A nanobody against a Hyphomicrobiales recombinase family protein

The starting design is a nanobody modelled against a recombinase family protein from Hyphomicrobiales, possibly a single domain of it. All structures are computed, and each change in binding reflects how a structure prediction model rates that variant's interface, not a measurement.

Target: MACVGYARISAIGQSLEVQRDRLQREGIDKLFEEKRSGVDANRPALKQCLDYLREGDMLMVSRIDRLARSAEDLLRIVRELEAKQATLKVPDQFIDTRDAAGKAFL

Starting design: QVQLVESGGGLVRTGGSLRLSCAASGSDLSDYYRKWYRQAPGLQREWIATIRPDGKVYYASSVEGRFTGSRENEETVYLYLNNLEPEDTAVYYCEVKNRRTFESYWGQGTQVTVSS

Structure prediction before any mutation:
Amino acid sequence: MACVGYARISAIGQSLEVQRDRLQREGIDKLFEEKRSGVDANRPALKQCLDYLREGDMLMVSRIDRLARSAEDLLRIVRELEAKQATLKVPDQFIDTRDAAGKAFL
Amino acid sequence: QVQLVESGGGLVRTGGSLRLSCAASGSDLSDYYRKWYRQAPGLQREWIATIRPDGKVYYASSVEGRFTGSRENEETVYLYLNNLEPEDTAVYYCEVKNRRTFESYWGQGTQVTVSS
């Protein structure tokens, strides 16, 4: 099981340094970062992150809005994770798709 | 199920060094994270280091370069505090966290006091 972090710059969110510290606090195995601010609709680091994840792995983000731009976007990402039998955890927002309560929250 | 004891705190002058230790006991600690936190009076508990089972260490930006964490074995980890400043005065806590279940166990802490 690998615990993989994803972080993204946002004008209204936490800085990458804050996100990195928060994810490193959890002892992640690897971190993918979107280093460019603003309008990178491609999100190449997210694509690399999702490609890196294997069965039994966990994706971790400091806040859900670092991962998904909308509810539709979130559902698409969660479905991709579920297809790989990978999980999502957002510690400070009490999201953890390993358990039924976490899945139901989504 | 996991018991742990921090030690090595004390009084030290600015610029001094200390070595904190955290000894934990329990069955099968090989897949546990070992983390260091500190709490100064009136402040929230601050994460300072995470020591992974494989020995890689992550540091909070505030202490990177001055503090060094290491795993001696599955039971014992150290935190070397170098170039201490009065702002480092705090109770230092060790956490043992299960990598798979996220269950956590905490020590009672060890006081570090840095005088001018």

Numbering is sequential along each chain, with no antibody scheme. The nanobody sits against a target helix carrying Glu17, Asp21, Gln24, Arg25 and Glu26, and the following loop, Gly27 to Asp29. Its framework meets the helix through Tyr37, Trp47 and Ser61, while its CDR1 and CDR2 loops hydrogen-bond to the target's backbone. The binder's Lys35 and Lys97 form salt bridges with Glu26, and its Arg52 and Arg99 with Asp29. CDR3 also reaches a second patch around the target's Met58, Met60, Lys89 and Arg98. Each variant is compared with the working design, the best so far.

Q: What does R52D, in CDR2, do?

A: Predicted affinity falls. The binder's Arg52 hydrogen-bonds to the backbone of target Gly27, rests against Gly27 and Asp29, and forms a salt bridge with Asp29. Aspartate yields no reliable pose, plausibly because it brings negative charge toward another acid.

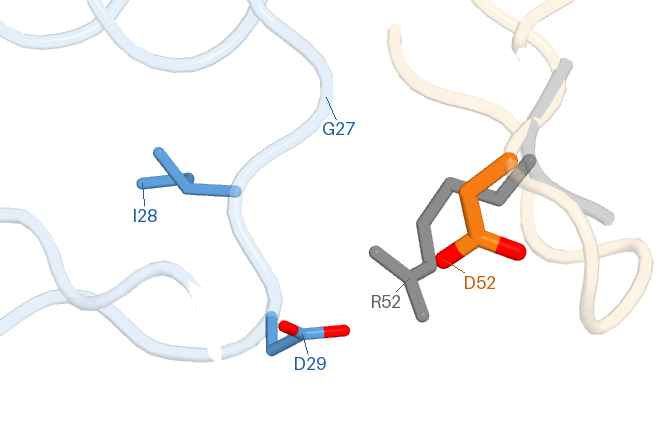
R52D overlaid on the earlier pose near target Gly27, Ile28 and Asp29, with the old side chain gray, the new one orange and target residues blue. The close-ups each come from a single predicted structure, whose polar contacts are dashed; the discussion ignores those that don't recur across predictions.

Q: What about R52N?

A: This variant is predicted to bind more weakly, and its placement is uncertain. Asparagine is neutral, so repulsion alone seems insufficient to explain the losses here. Arginine's reach and positive charge probably matter.

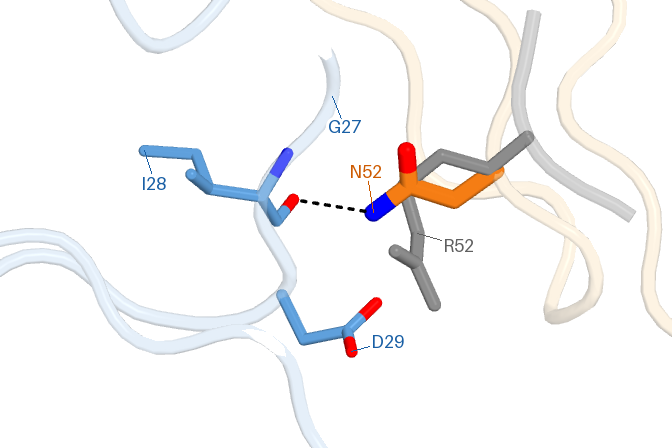
R52N beside target Gly27, Ile28 and Asp29.

Q: How does R52F fare?

A: It ranks lower, with no dependable pose. Phenylalanine offers bulk but can make neither arginine's hydrogen bond nor its salt bridge. The starting design remains the working design.

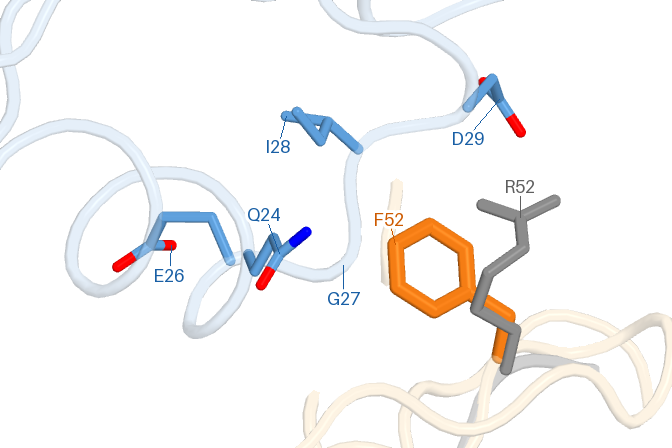
R52F overlaid on the earlier pose near target Gln24 and Glu26 to Asp29.

Q: What follows from R34M, in CDR1?

A: Predicted affinity rises, and the edit is kept. Neither arginine nor methionine holds a steady contact with the target, but the neighbouring binder residue Tyr33 now packs against target Glu26. The benefit may be indirect, through how CDR1 settles.

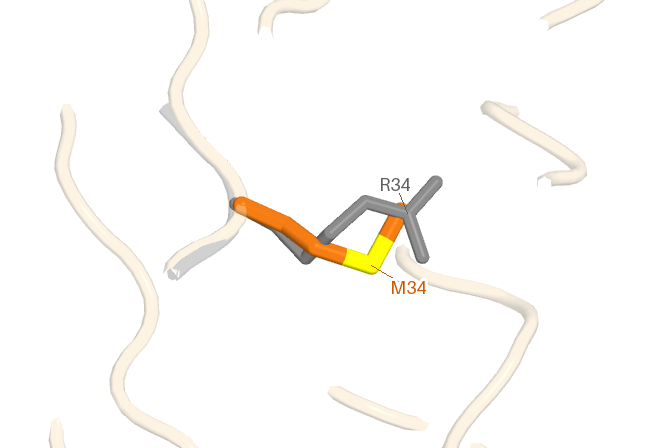
R34M, with no target residue close enough to draw.

Q: How does R100Y, in CDR3, compare?

A: It ranks far lower and is dropped. The binder's Arg100 hydrogen-bonds through its backbone to target Arg98, whereas the tyrosine variant has no trustworthy pose. Tyrosine has the same backbone atoms, so that contact alone does not explain the loss.

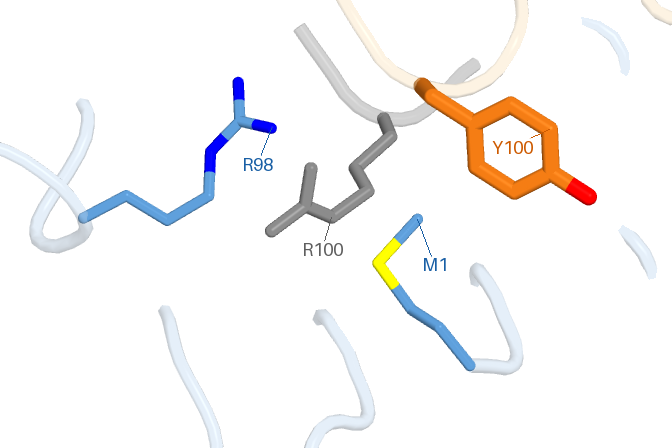
R100Y beside target Met1 and Arg98.

Q: What happens with K35Q, in CDR1?

A: Predicted affinity falls sharply. The binder's Lys35 bonds to the backbone of target Arg25 and pairs with Glu26, while glutamine leaves the pose unresolved. Positive charge likely suits this spot, where a helix ends with exposed carbonyls beside an acid.

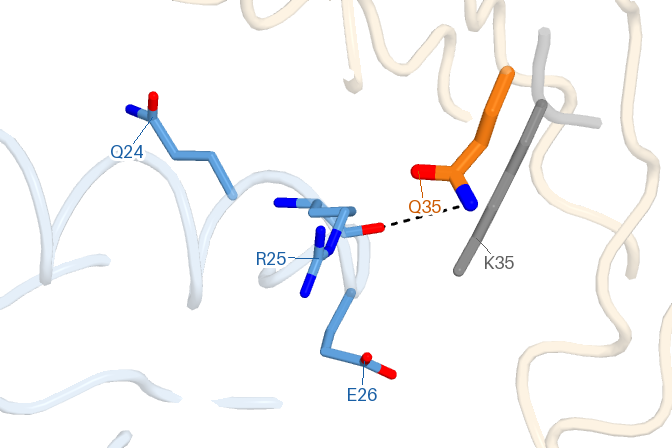
K35Q beside target Gln24, Arg25 and Glu26.

Q: And Y58G, in CDR2?

A: It is expected to hurt badly. The binder's Tyr58 lies against target Gln24, Gly27 and Ile28 and hydrogen-bonds to the Ile28 backbone. Glycine has no side chain for either job, which probably explains why no convincing pose emerges.

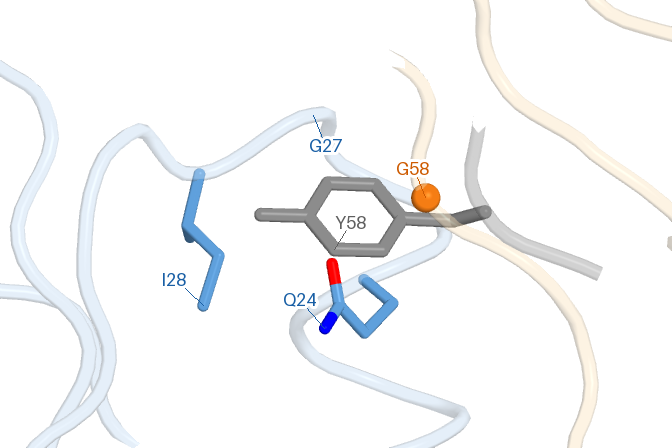
Y58G beside target Gln24, Gly27 and Ile28.

Q: What does the adjacent CDR2 edit Y59H do?

A: The variant is predicted to bind more tightly and becomes the working design. Tyrosine makes no lasting contact, and histidine only grazes target Asp21 and Gln24, while the binder's Phe102 loses its packing with target Met60. These contacts do not account for the gain.

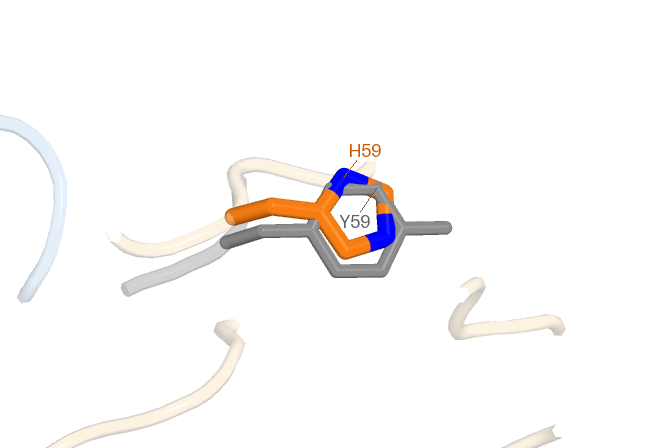
Y59H, with no target residue close enough to draw.

Q: How does T50V, in CDR2, turn out?

A: Predicted affinity drops steeply, and the pose becomes unreliable. The binder's Thr50 hydrogen-bonds to the backbone of target Arg25. Valine has nearly the same shape but no hydroxyl, which points to that bond as important.

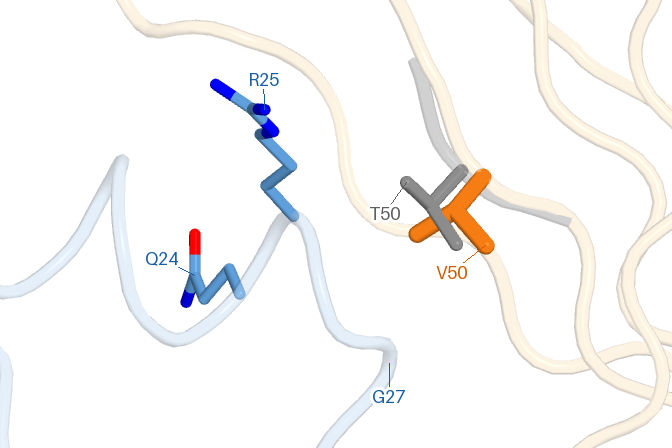
T50V beside target Gln24, Arg25 and Gly27.

Q: What comes of R52G?

A: It ranks much lower and cannot be placed with confidence. Glycine gives up arginine's links to target Gly27 and Asp29, and may also loosen the binder's CDR2.

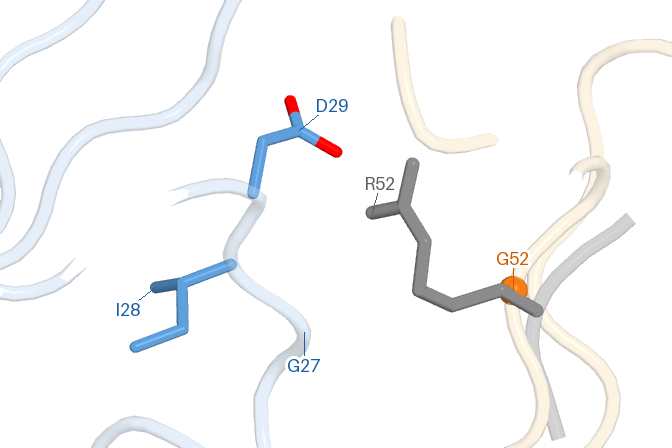
R52G beside target Gly27, Ile28 and Asp29.

Q: What is the effect of T50N?

A: The variant is predicted to bind far more weakly, with no settled pose. Asparagine can donate hydrogen bonds, but its longer, flat side chain may not meet the backbone of target Arg25 as threonine does. Polarity alone appears insufficient.

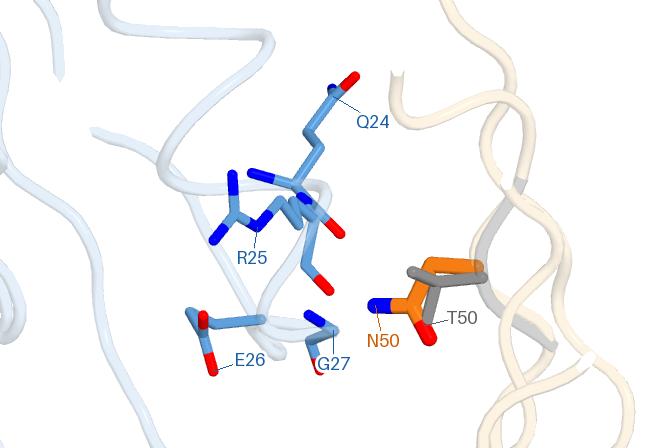
T50N overlaid on the earlier pose near target Gln24 to Gly27.

Q: How does Y33L, in CDR1, fare?

A: It is expected to help and is carried forward. Leucine keeps tyrosine's packing against target Glu26 and Gly27 but gives up the hydrogen bond to the Gly27 backbone. The binder's Lys35 now packs against target Arg25, and its Phe102 regains target Met60. A smaller nonpolar side chain may let the surfaces fit more closely.

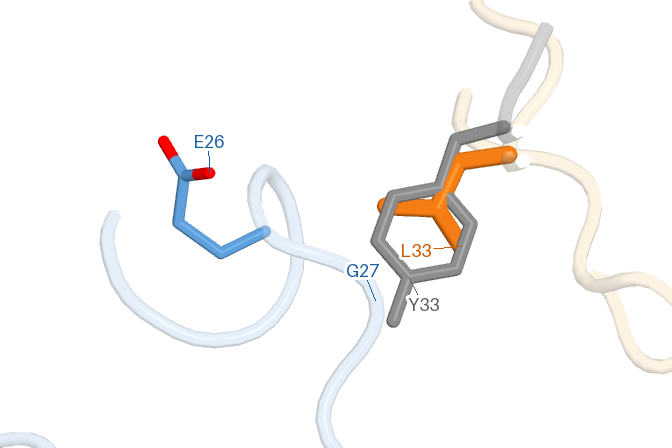
Y33L beside target Glu26 and Gly27.

Q: What does T101F, in CDR3, change?

A: Predicted affinity holds about level, so the edit is not kept. Threonine only brushes target Arg98, phenylalanine finds no steady partner, and the binder's Phe102 loses target Met60. This position seems peripheral.

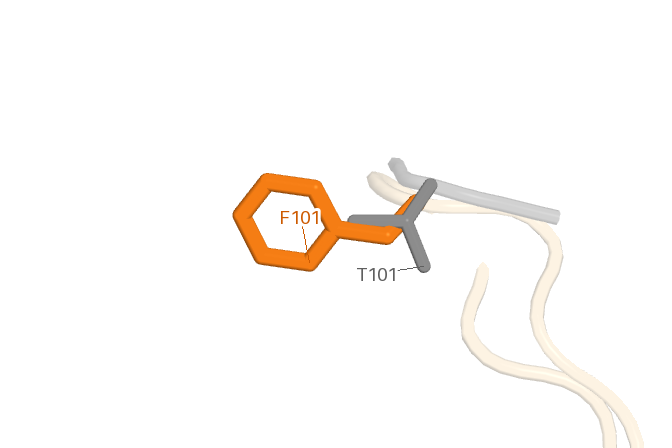
T101F, with no target residue close enough to draw.

Q: And its CDR3 neighbour, with F102Y?

A: It ranks about the same, and phenylalanine stays. Both rings pack against target Met58, Lys89 and Arg98, but tyrosine misses Met60, and the binder's Lys35 stops packing against target Arg25. The patch appears to accept either ring, with no benefit from the hydroxyl.

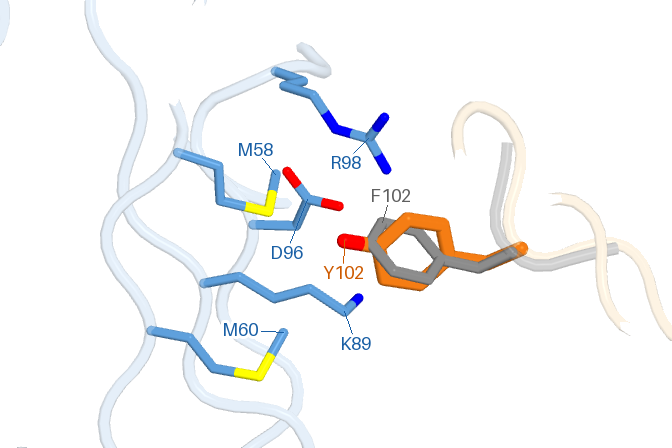
F102Y beside target Met58, Met60, Lys89, Asp96 and Arg98.

Q: What happens with R52S?

A: Predicted affinity falls. Serine hardly reaches target Gly27, losing arginine's hydrogen bond and its salt bridge with Asp29. The binder's Lys56 picks up a bond to the Asp29 backbone, but its Lys35 loses packing with target Arg25. The new bond apparently cannot replace arginine's.

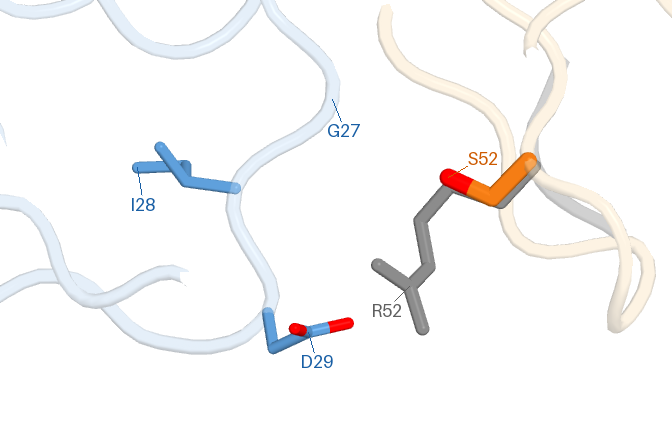
R52S beside target Gly27, Ile28 and Asp29.

Q: How does Y58L compare?

A: It is expected to hurt. Leucine still covers target Gln24 and Gly27 but loses both the packing and the hydrogen bond with Ile28, and the binder's Lys35 loses packing with target Arg25. The loss is milder than with glycine, suggesting that bulk does part of tyrosine's job.

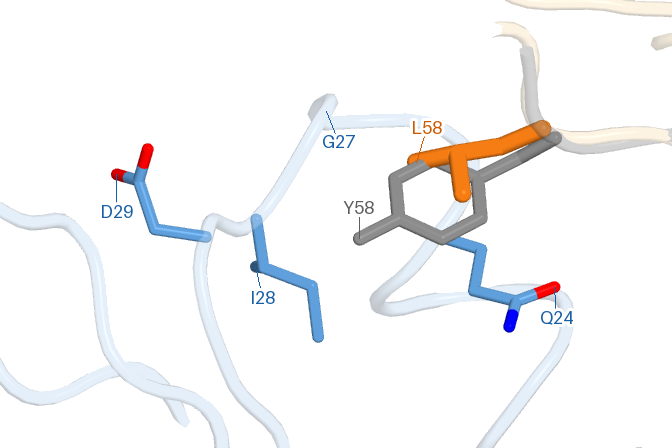
Y58L beside target Gln24, Gly27, Ile28 and Asp29.

Q: What about R99K, in CDR3?

A: Predicted affinity is essentially unchanged, and arginine stays. Lysine preserves the salt bridge with target Asp29, though the binder's Lys35 and Phe102 lose packing with target Arg25 and Met60, respectively. Either positive side chain seems to serve.

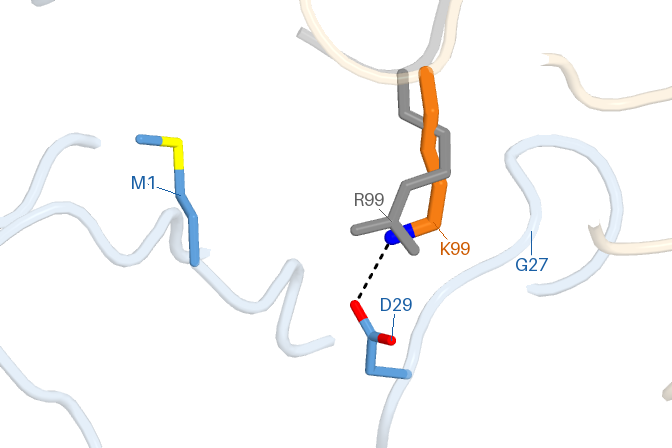
R99K beside target Met1, Gly27 and Asp29.

Q: What does L33Q do?

A: The variant ranks far lower and is set aside. Leucine packs against target Glu26 and Gly27, whereas glutamine gives no credible pose. Since tyrosine and leucine both fit, a largely nonpolar surface probably matters here.

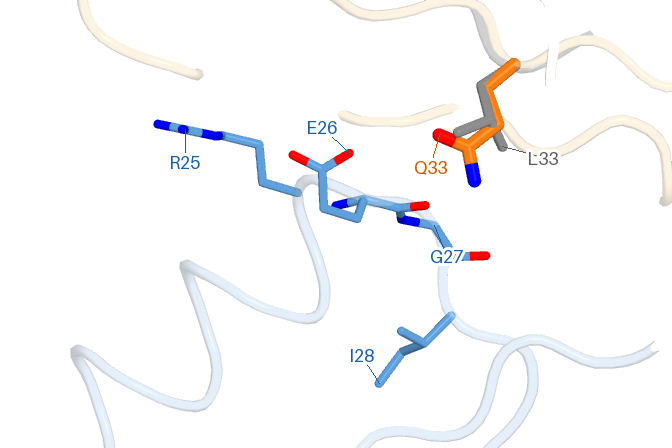
L33Q overlaid on the earlier pose near target Arg25 to Ile28.

The best design overall carries R34M, Y59H and Y33L. It ranks far higher than the start, and its predicted interface is moderately confident.

Final design: QVQLVESGGGLVRTGGSLRLSCAASGSDLSDYLMKWYRQAPGLQREWIATIRPDGKVYHASSVEGRFTGSRENEETVYLYLNNLEPEDTAVYYCEVKNRRTFESYWGQGTQVTVSS

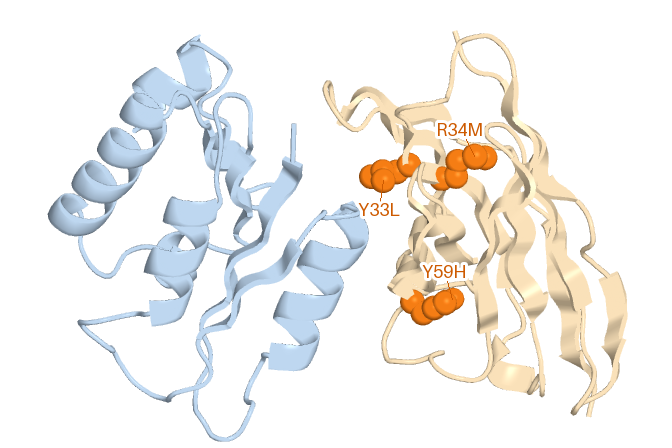
The final complex, with the target pale blue, the binder pale orange and the side chains that differ from the start as orange spheres.

Q: What does this target want from a binder?

A: The predictions favor positive charge facing its acids and well-placed hydrogen bonds to its backbone from Arg25 to Ile28. On the binder, that means lysine at 35, threonine at 50, arginine at 52, tyrosine at 58, and arginine or lysine at 99. They also favor leucine at 33, either phenylalanine or tyrosine at 102, and arginine over tyrosine at 100. Methionine at 34 and histidine at 59 are expected to help despite little or no direct contact. The binder's Trp47, Ser61 and Lys97 also carry the interface but are never varied.

The predictions argue against removing the charge at binder positions 35 or 52, replacing the hydroxyl-bearing side chains at 50 or 58, or putting a polar amide at 33.